# Mutating a minibinder against a bacterial DUF4265 protein

The target is a DUF4265 domain-containing protein from bacteria.

Target sequence: MVTITYEDLSLAFDFVSSGAPMEHRAYVSLDTGRIYWMSELNPIQEEETPDDLGTSDRFLAIPHKNDLNLGRRLALRFVEAHLPHRYDRVADIFRHRGAYGCFKEVLAAEGCLEQWYAFEAEATEDALKEWCRRNGVHLVGPDEKPTGREGR

Starting binder sequence: SEENEEEIREYDDQIEMIEALIKRYDSIIRYGKDKASRPRALSLLLIALMSLFIVIQMKEEVEAQ

Backbone model:
């Protein structure tokens, strides 16, 4: 079972999720537990980056937050629970691209922005732990080194 | 145009997320208890900084239309 830390997974997930789908990518080596980062337009790459990251089953692609329903659906769930009188406004905001800035402005005006960040962080952690469980990835403590699959 | 404004807002969302990621890496490098991990953390920070530059340039290109 391949092992990684939550911090490493979370950082890579945030990188992938900070771009449009497929523009930022990250992969877990199932052989070593090392995480590699790639960007479609970015000429900078880590040394020793395998040339088969996107084509080999030795690597597991880290999902985009949209793949885990951590975007619009999560925002609307939060609003339904905490700001139901703003639900229609927020639903309208999310009919357009670039919705997050406007959404956060609504939350800040209502005094809920920090509560949203905590809600989002918890939902993200839960989704990433479930993703790990589904894919045979084991999460270890922050002081433990990543390891590959135990194919002994 | 309205489509350009949506595209600009989408780039602004991306910029905010990349800036937050850069701050997390900077904090890890500063607090780094494991000196052996710093060269890799710096490489990843450079990747994120270049991505930020690219998205900013793409936003400016749309604004110029």
């Amino acid at each position: 079972m391949v092992t990684i830390t939550y911090e490493d997974l979370s950082l890579a997930f945030d990188f992938v999720s900070s771009g449009a789908p497929m523009e930022h990518r990250a992969y877990v080596s199932l052989d070593t537990g090392r995480i590699y980062w790639m960007s479609e337009l970015n000429p900078i790459q880590e040394e020793e980056t395998p040339d088969d990251l996107g084509t080999s089953d030795r690597f597991l692609a880290i999902p985009h937050k949209n793949d885990l329903n951590l975007g619009r659906r999560l925002a609307l769930r939060f609003v339904e629970a905490h700001l139901p009188h703003r639900y229609d406004r927020v639903a309208d905001i999310f009919r357009h691209r670039g919705a997050y800035g406007c959404f956060k402005e609504v939350l800040a005006a209502e005094g809920c922005l920090e509560q949203w960040y905590a809600f989002e962080a918890e939902a993200t952690e839960d989704a990433l732990k479930e993703w790990c469980r589904r894919n045979g990835v084991h999460l270890v403590g922050p002081d433990e080194k990543p390891t590959g699959r135990e194919g002994r | 145009s309205e489509e350009n404004e949506e595209e600009i807002r989408e780039y602004d969302d991306q910029i905010e997320m990349i800036e937050a990621l850069i701050k997390r890496y900077d904090s890890i490098i500063r607090y780094g208890k494991d000196k052996a991990s710093r060269p890799r953390a710096l490489s990843l920070l450079l990747i994120a900084l270049m991505s930020l530059f690219i998205v900013i340039q793409m936003k400016e290109e749309v604004e110029a239309q």

Every structure and binding outcome described here was predicted by computation, and none was measured.

Trial 1. The first mutation changed the binder's isoleucine 47 to valine. On helix 2, the isoleucine lay against the target's Phe15 and Ile44 and made a backbone hydrogen bond to Asn42. Predicted binding was essentially unchanged, so the starting sequence remained the working design. Valine lost the hydrogen bond but kept the nonpolar contacts and added Trp37, suggesting that a smaller hydrophobic side chain could serve here.

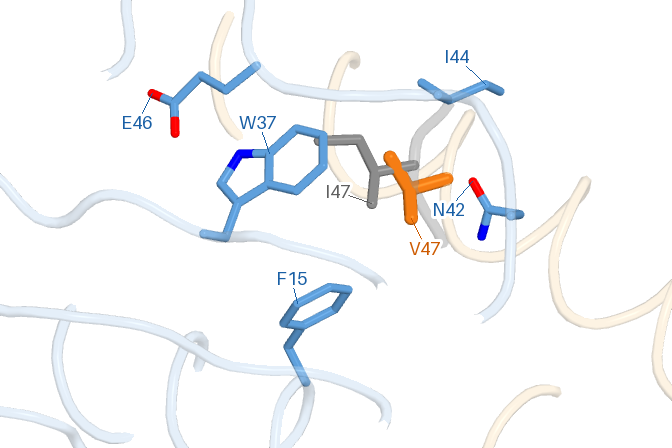
Isoleucine 47 to valine, with the old side chain in gray, the new one in orange, and target residues including Phe15, Trp37 and Ile44 in blue. In every panel, a dashed line is a polar contact in that particular model; only those that persist from model to model count as bonds in the text.

Trial 2. Leucine 21, on the binder's helix 1, was mutated to lysine. The leucine nestled among the target's Leu11, Asp14, Phe15 and Trp37. Predicted affinity decreased sharply, and no reliable binding pose emerged. Burying a charge in this largely greasy patch probably cost more than pairing with Asp14 could repay.

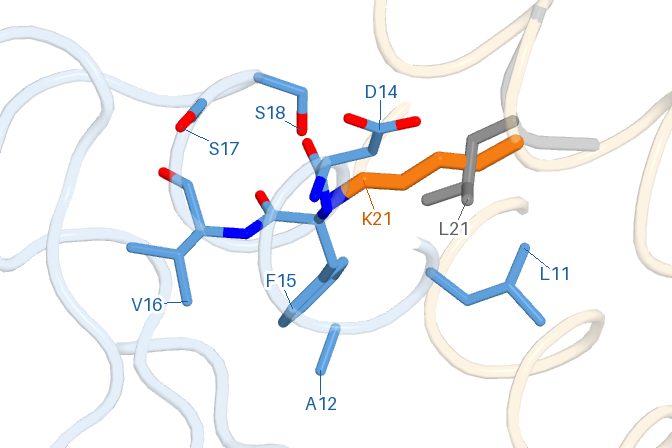
Leucine 21 to lysine, overlaid on the earlier pose near target Leu11, Asp14 and Phe15.

Trial 3. This trial combined arginine 9 to phenylalanine with arginine 40 to tyrosine. Arg9 touched the target's Gly98, while Arg40 sat near target Arg34, hydrogen bonded to the Ile35 backbone and formed a salt bridge with Glu46. The variant ranked far worse and could not be placed confidently on the target. Losing Arg40's polar contacts may have mattered, but either mutation could have been responsible.

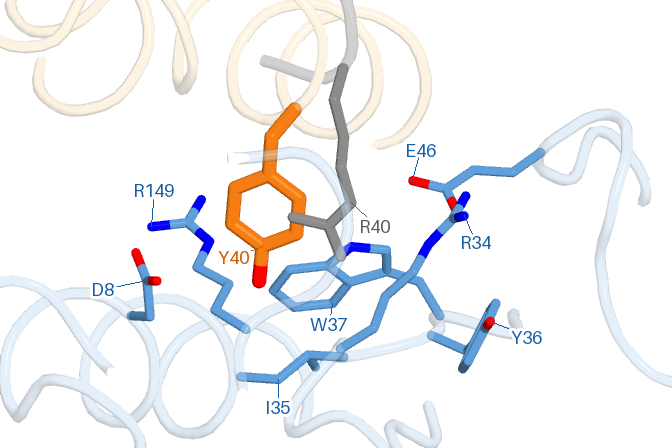
Arginine 40 to tyrosine, with target Arg34, Ile35, Trp37 and Glu46.

Trial 4. On helix 1, arginine 24 was changed to phenylalanine. The arginine hydrogen bonded to the target's Ser10, leaned on Leu11 and formed a salt bridge with Asp14. The mutation was predicted to weaken binding greatly, leaving the pose uncertain. A phenyl ring can cover a leucine but offers neither a charge nor a hydrogen bond donor, which likely explains the loss.

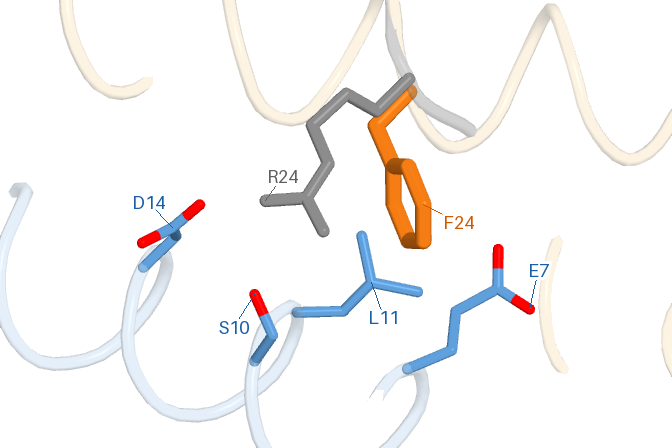
Arginine 24 to phenylalanine, overlaid on the earlier pose beside target Ser10, Leu11 and Asp14.

Trial 5. Leucine 21 to tyrosine was paired with serine 51 to leucine. Leu21 occupied the target's patch around Phe15, and Ser51, on helix 2, hydrogen bonded to target Asn42. This variant was expected to be a much weaker binder, and it had no dependable pose. Tyrosine may have been too bulky or polar for the patch, although its effect cannot be separated from that of replacing the serine.

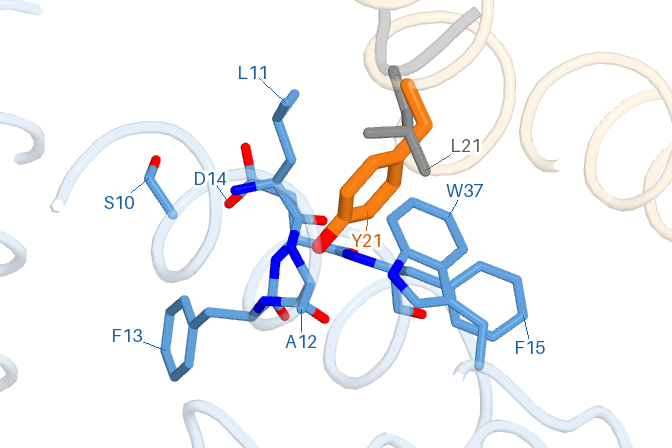
Leucine 21 to tyrosine, overlaid on the earlier pose among target Leu11, Asp14, Phe15 and Trp37.

Trial 6. Isoleucine 47, which contacted the target's Phe15, Asn42 and Ile44, was mutated to leucine. The design ranked about the same and was not kept. Leucine rested against target Phe15 and Trp37, and the binder's Tyr25 gained a hydrogen bond to the backbone of target Leu11. As with valine, the exact shape of this hydrophobic side chain seemed to matter little.

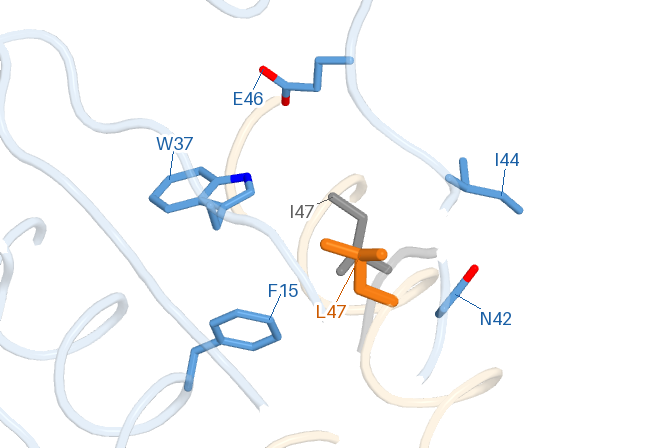
Isoleucine 47 to leucine, with target Phe15, Trp37, Asn42 and Ile44.

Trial 7. The mutations were tyrosine 11 to leucine and methionine 50 to alanine. The binder's Tyr11 had no consistent target contact, whereas Met50 lay against target Asn42 and Ile44. Predicted affinity stayed about level, and the working design was retained. Alanine still touched Asn42 but no longer reached Ile44, so the long methionine appeared dispensable.

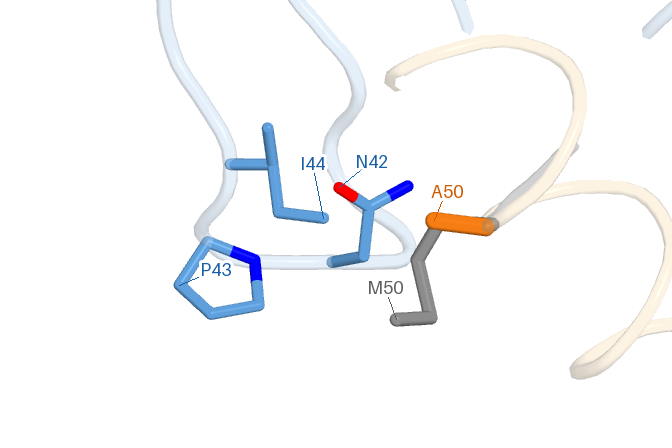
Methionine 50 to alanine, beside target Asn42, Pro43 and Ile44.

Trial 8. Glutamate 3 to glutamine came with aspartate 13 to isoleucine, both on helix 1. Glu3 only grazed the target's Arg97, while Asp13 touched target Gly98 and Tyr100 and hydrogen bonded to the backbone of Ala99, Tyr100 and Gly101. Predicted binding was greatly reduced, with no trustworthy pose. Aspartate suits the exposed backbone NH groups at the start of a helix, and an isoleucine side chain cannot bond to them. That makes position 13 the likelier cause, though it was not tested alone.

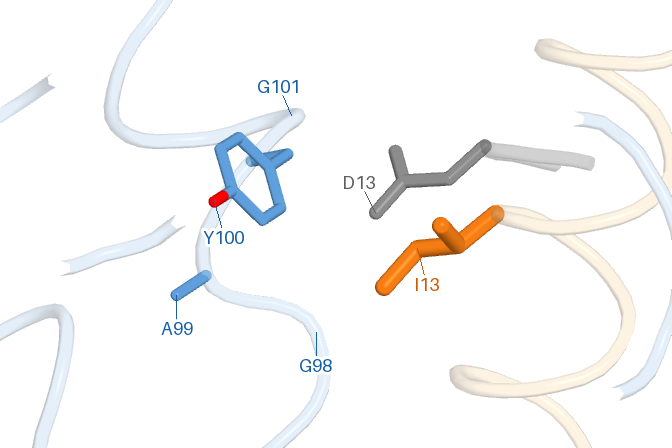
Aspartate 13 to isoleucine, with target Gly98, Ala99, Tyr100 and Gly101.

Trial 9. Tyrosine 25 to tryptophan, on helix 1, was combined with serine 43 to tryptophan, on helix 2. Tyr25 contacted the target's Leu11 and Trp37, and Ser43 scarcely reached target Glu46. The pair ranked better and became the working design. Trp25 kept only the Leu11 contact, while Trp43 settled against Glu46. The binder's Ile18 also met target Ser18, and its Arg24 bonded to the backbone of target Ser10. The larger rings may have filled out the interface, but neither can be credited separately.

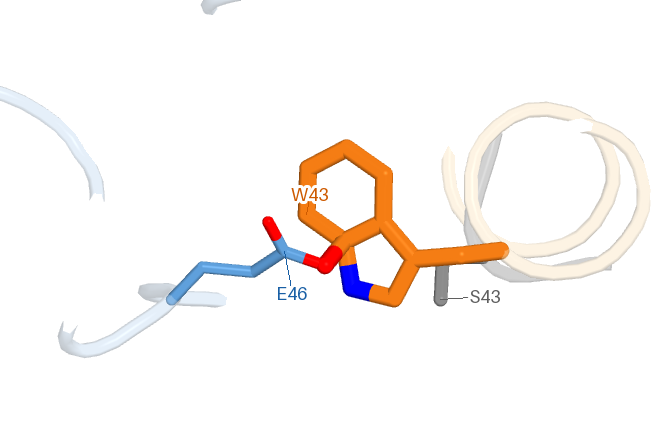
Serine 43 to tryptophan, next to target Glu46.

Trial 10. Glutamate 10 was changed to aspartate and tryptophan 43 to tyrosine. Glu10 had a salt bridge with the target's Arg97, and Trp43 rested on target Glu46. Predicted affinity decreased. Asp10 touched Arg97 without the salt bridge, and Tyr43 moved to target Ile44. Among other changes, the binder's Glu6 also lost its bridge to Arg97. The shorter acid, the smaller ring or both may have loosened the fit.

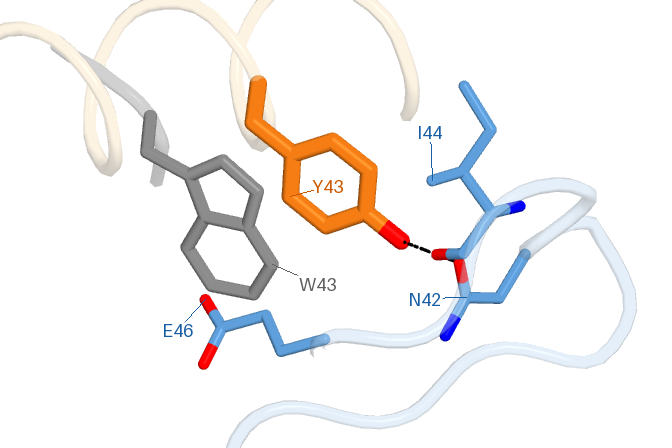
Tryptophan 43 to tyrosine, with target Asn42, Ile44 and Glu46.

Trial 11. Early in helix 1, glutamate 6 was mutated to glutamine. It had touched the target's His96 and paired with the charge of Arg97. Predicted binding was about the same, and the mutation was set aside. Glutamine stayed against His96 and hydrogen bonded to the Arg97 backbone, so a neutral polar contact apparently could replace this salt bridge.

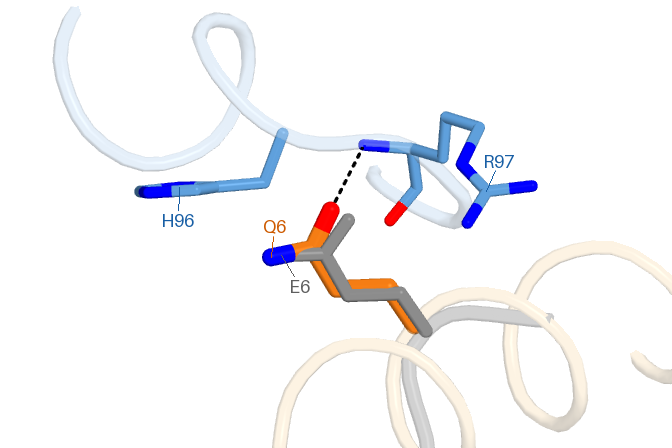
Glutamate 6 to glutamine, beside target His96 and Arg97.

Trial 12. Glutamine 14, which lay against the target's Ser18, was changed to proline. The result ranked far worse, and its placement on the target was unresolved. Proline lacks the backbone NH that a helix needs, so it probably disrupted the middle of helix 1, right beside the binder's Asp13.

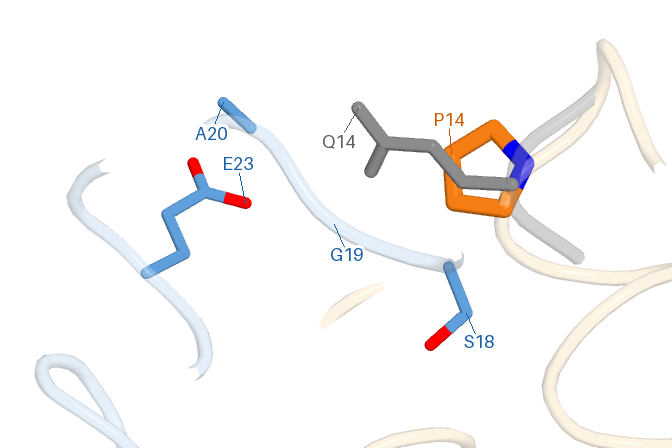
Glutamine 14 to proline, overlaid on the earlier pose near target Ser18, Gly19 and Ala20.

Trial 13. This trial returned tryptophan 25 to tyrosine and changed arginine 40 to glutamate. Trp25 touched the target's Leu11, while Arg40 lay against target Arg34 and bonded to the Ile35 backbone. Together they were predicted to weaken binding. Tyr25 still touched Leu11, but Glu40 lost the backbone bond and sat against target Trp37, close to Asp8. Helix 1 also shed contacts. Repulsion between the acids is a plausible cause, though the reversion may have contributed.

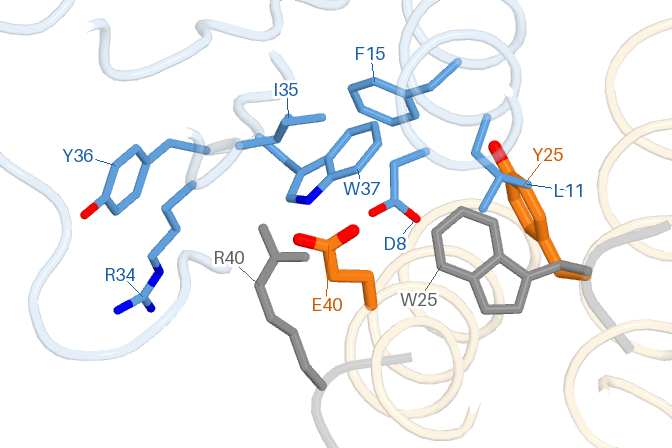
Arginine 40 to glutamate and tryptophan 25 to tyrosine, with target Asp8, Leu11, Arg34 and Trp37.

Trial 14. Tryptophan 25 to tyrosine was next paired with isoleucine 28 to valine. Both original residues touched the target's Leu11, and Ile28 also reached target Glu7. The variant was expected to be a weaker binder. Tyr25 added a hydrogen bond to the Leu11 backbone, but Val28 only brushed its partners, and the binder's Leu21 lost contact with target Leu11 and Trp37. Shrinking both side chains likely left this patch less well covered.

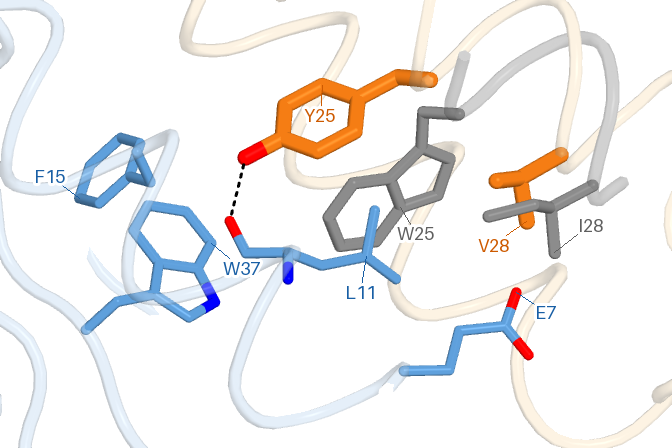
Tryptophan 25 to tyrosine and isoleucine 28 to valine, with target Glu7, Leu11, Phe15 and Trp37.

Trial 15. Isoleucine 47, now resting on the target's Phe15 and Trp37, was mutated to glutamine. Predicted binding was reduced. Glutamine gave up those rings for hydrogen bonds with target Asn42 and the Ile44 backbone, and the binder's Leu21 again lost target Leu11 and Trp37. Since valine and leucine had been tolerated, polar bonds seemed a poor exchange for hydrophobic contact here.

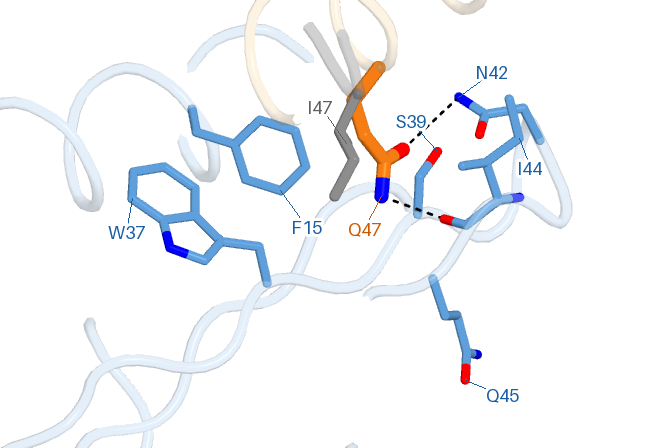
Isoleucine 47 to glutamine, among target Phe15, Trp37, Asn42 and Ile44.

Trial 16. The binder's glutamate 7, in only glancing contact with target Arg97, was changed to tryptophan. The ranking hardly moved, and the working design stayed as it was. Tryptophan lay against Arg97, while the binder's Glu10 traded its salt bridge with that residue for a hydrogen bond to the backbone of target Gly98. The gains and the loss may have cancelled.

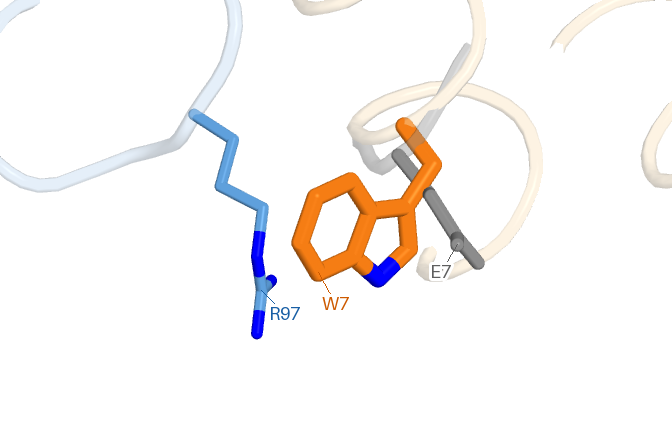
Glutamate 7 to tryptophan, beside target Arg97.

Trial 17. Serine 51 was mutated to glutamine. In the working design, the serine only skimmed the target's Phe15, His24, Ser39 and Asn42. Predicted affinity increased, and this became the working design. The pose shifted, with Gln51 hydrogen bonding to the backbone of target Ser18, Gly19 and Ala20 and touching Gly19 and Leu41. The binder's Gln14 also bonded to the Ser18 and Ala20 backbone. Glutamine's longer reach probably let its amide engage this helix end and loop, outweighing losses such as the salt bridge from binder Glu6 to target Arg97.

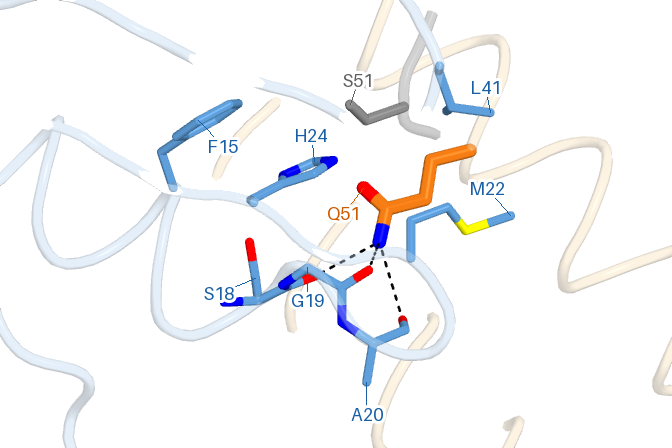
Serine 51 to glutamine, with target Ser18, Gly19, Ala20 and Leu41.

Trial 18. Glycine 32, in the loop between the binder's helices, was changed to glutamate. It had no lasting contact with the target. The variant ranked worse. Glutamate made no steady contact either, yet the binder's Gln14 lost its bonds to target Ser18 and Ala20. Local contacts do not explain this, though glycine's flexibility may help the loop position the helices.

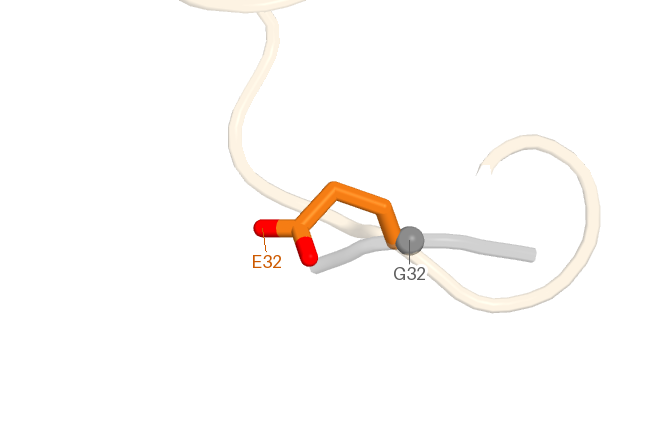
Glycine 32 to glutamate, with no target residue near enough to be drawn.

Trial 19. Arginine 40, which in the shifted pose lay against the target's Trp37, was mutated to isoleucine. Predicted binding was greatly reduced. Isoleucine still touched Trp37, but helix 1 contacts rearranged: Gln14 lost its bonds to target Ser18 and Ala20, Leu21 left target Phe15 for Ser18, and Trp25 picked up Phe15. The contact at position 40 does not account for so large a drop. Arginine's length or charge may have helped hold the pose.

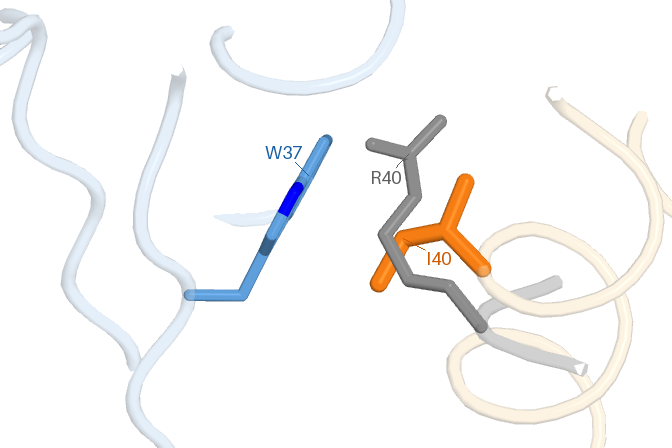
Arginine 40 to isoleucine, next to target Trp37.

The best design overall came from trial 17 and carried tyrosine 25 to tryptophan, serine 43 to tryptophan and serine 51 to glutamine. It ranked far better than the start, and its interface was predicted with confidence.

Final binder sequence: SEENEEEIREYDDQIEMIEALIKRWDSIIRYGKDKASRPRALWLLLIALMQLFIVIQMKEEVEAQ

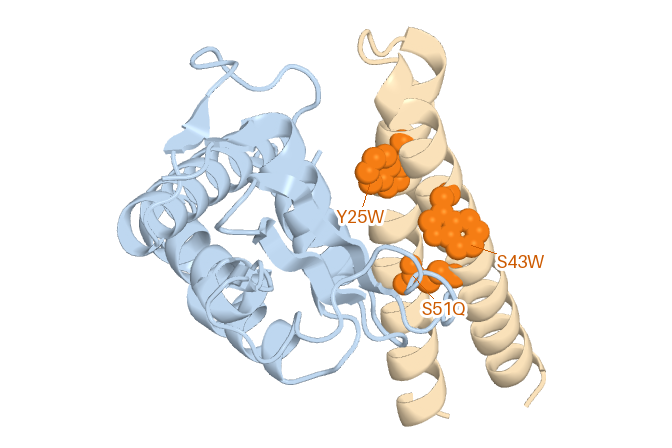
The whole final complex, with the target in pale blue, the binder in pale orange and the side chains that differ from the start as orange spheres.

The predictions favor a binder that covers the target's Leu11, Phe15 and Trp37 with hydrophobic side chains, here Leu21, Trp25, Ile28 and Leu44. Tryptophans at binder positions 25 and 43 were favored as a pair. Before the pose shifted, position 47 accepted isoleucine, valine or leucine but fared worse with glutamine, and positions 6, 7, 11 and 50 tolerated the substitutions tried.

Around that patch, the predictions favor polar side chains that reach specific partners. The binder's Gln14 and Gln51 meet the target backbone from Ser18 to Ala20, its Asp13 caps the target helix at Ala99 to Gly101, and its Arg24 pairs with target Asp14. They also favor keeping the binder's Arg40 and Gly32, for less clear reasons. The changes to avoid are a charge at position 21, proline within helix 1, and nonpolar replacements for Arg24, Arg40 or, probably, Asp13.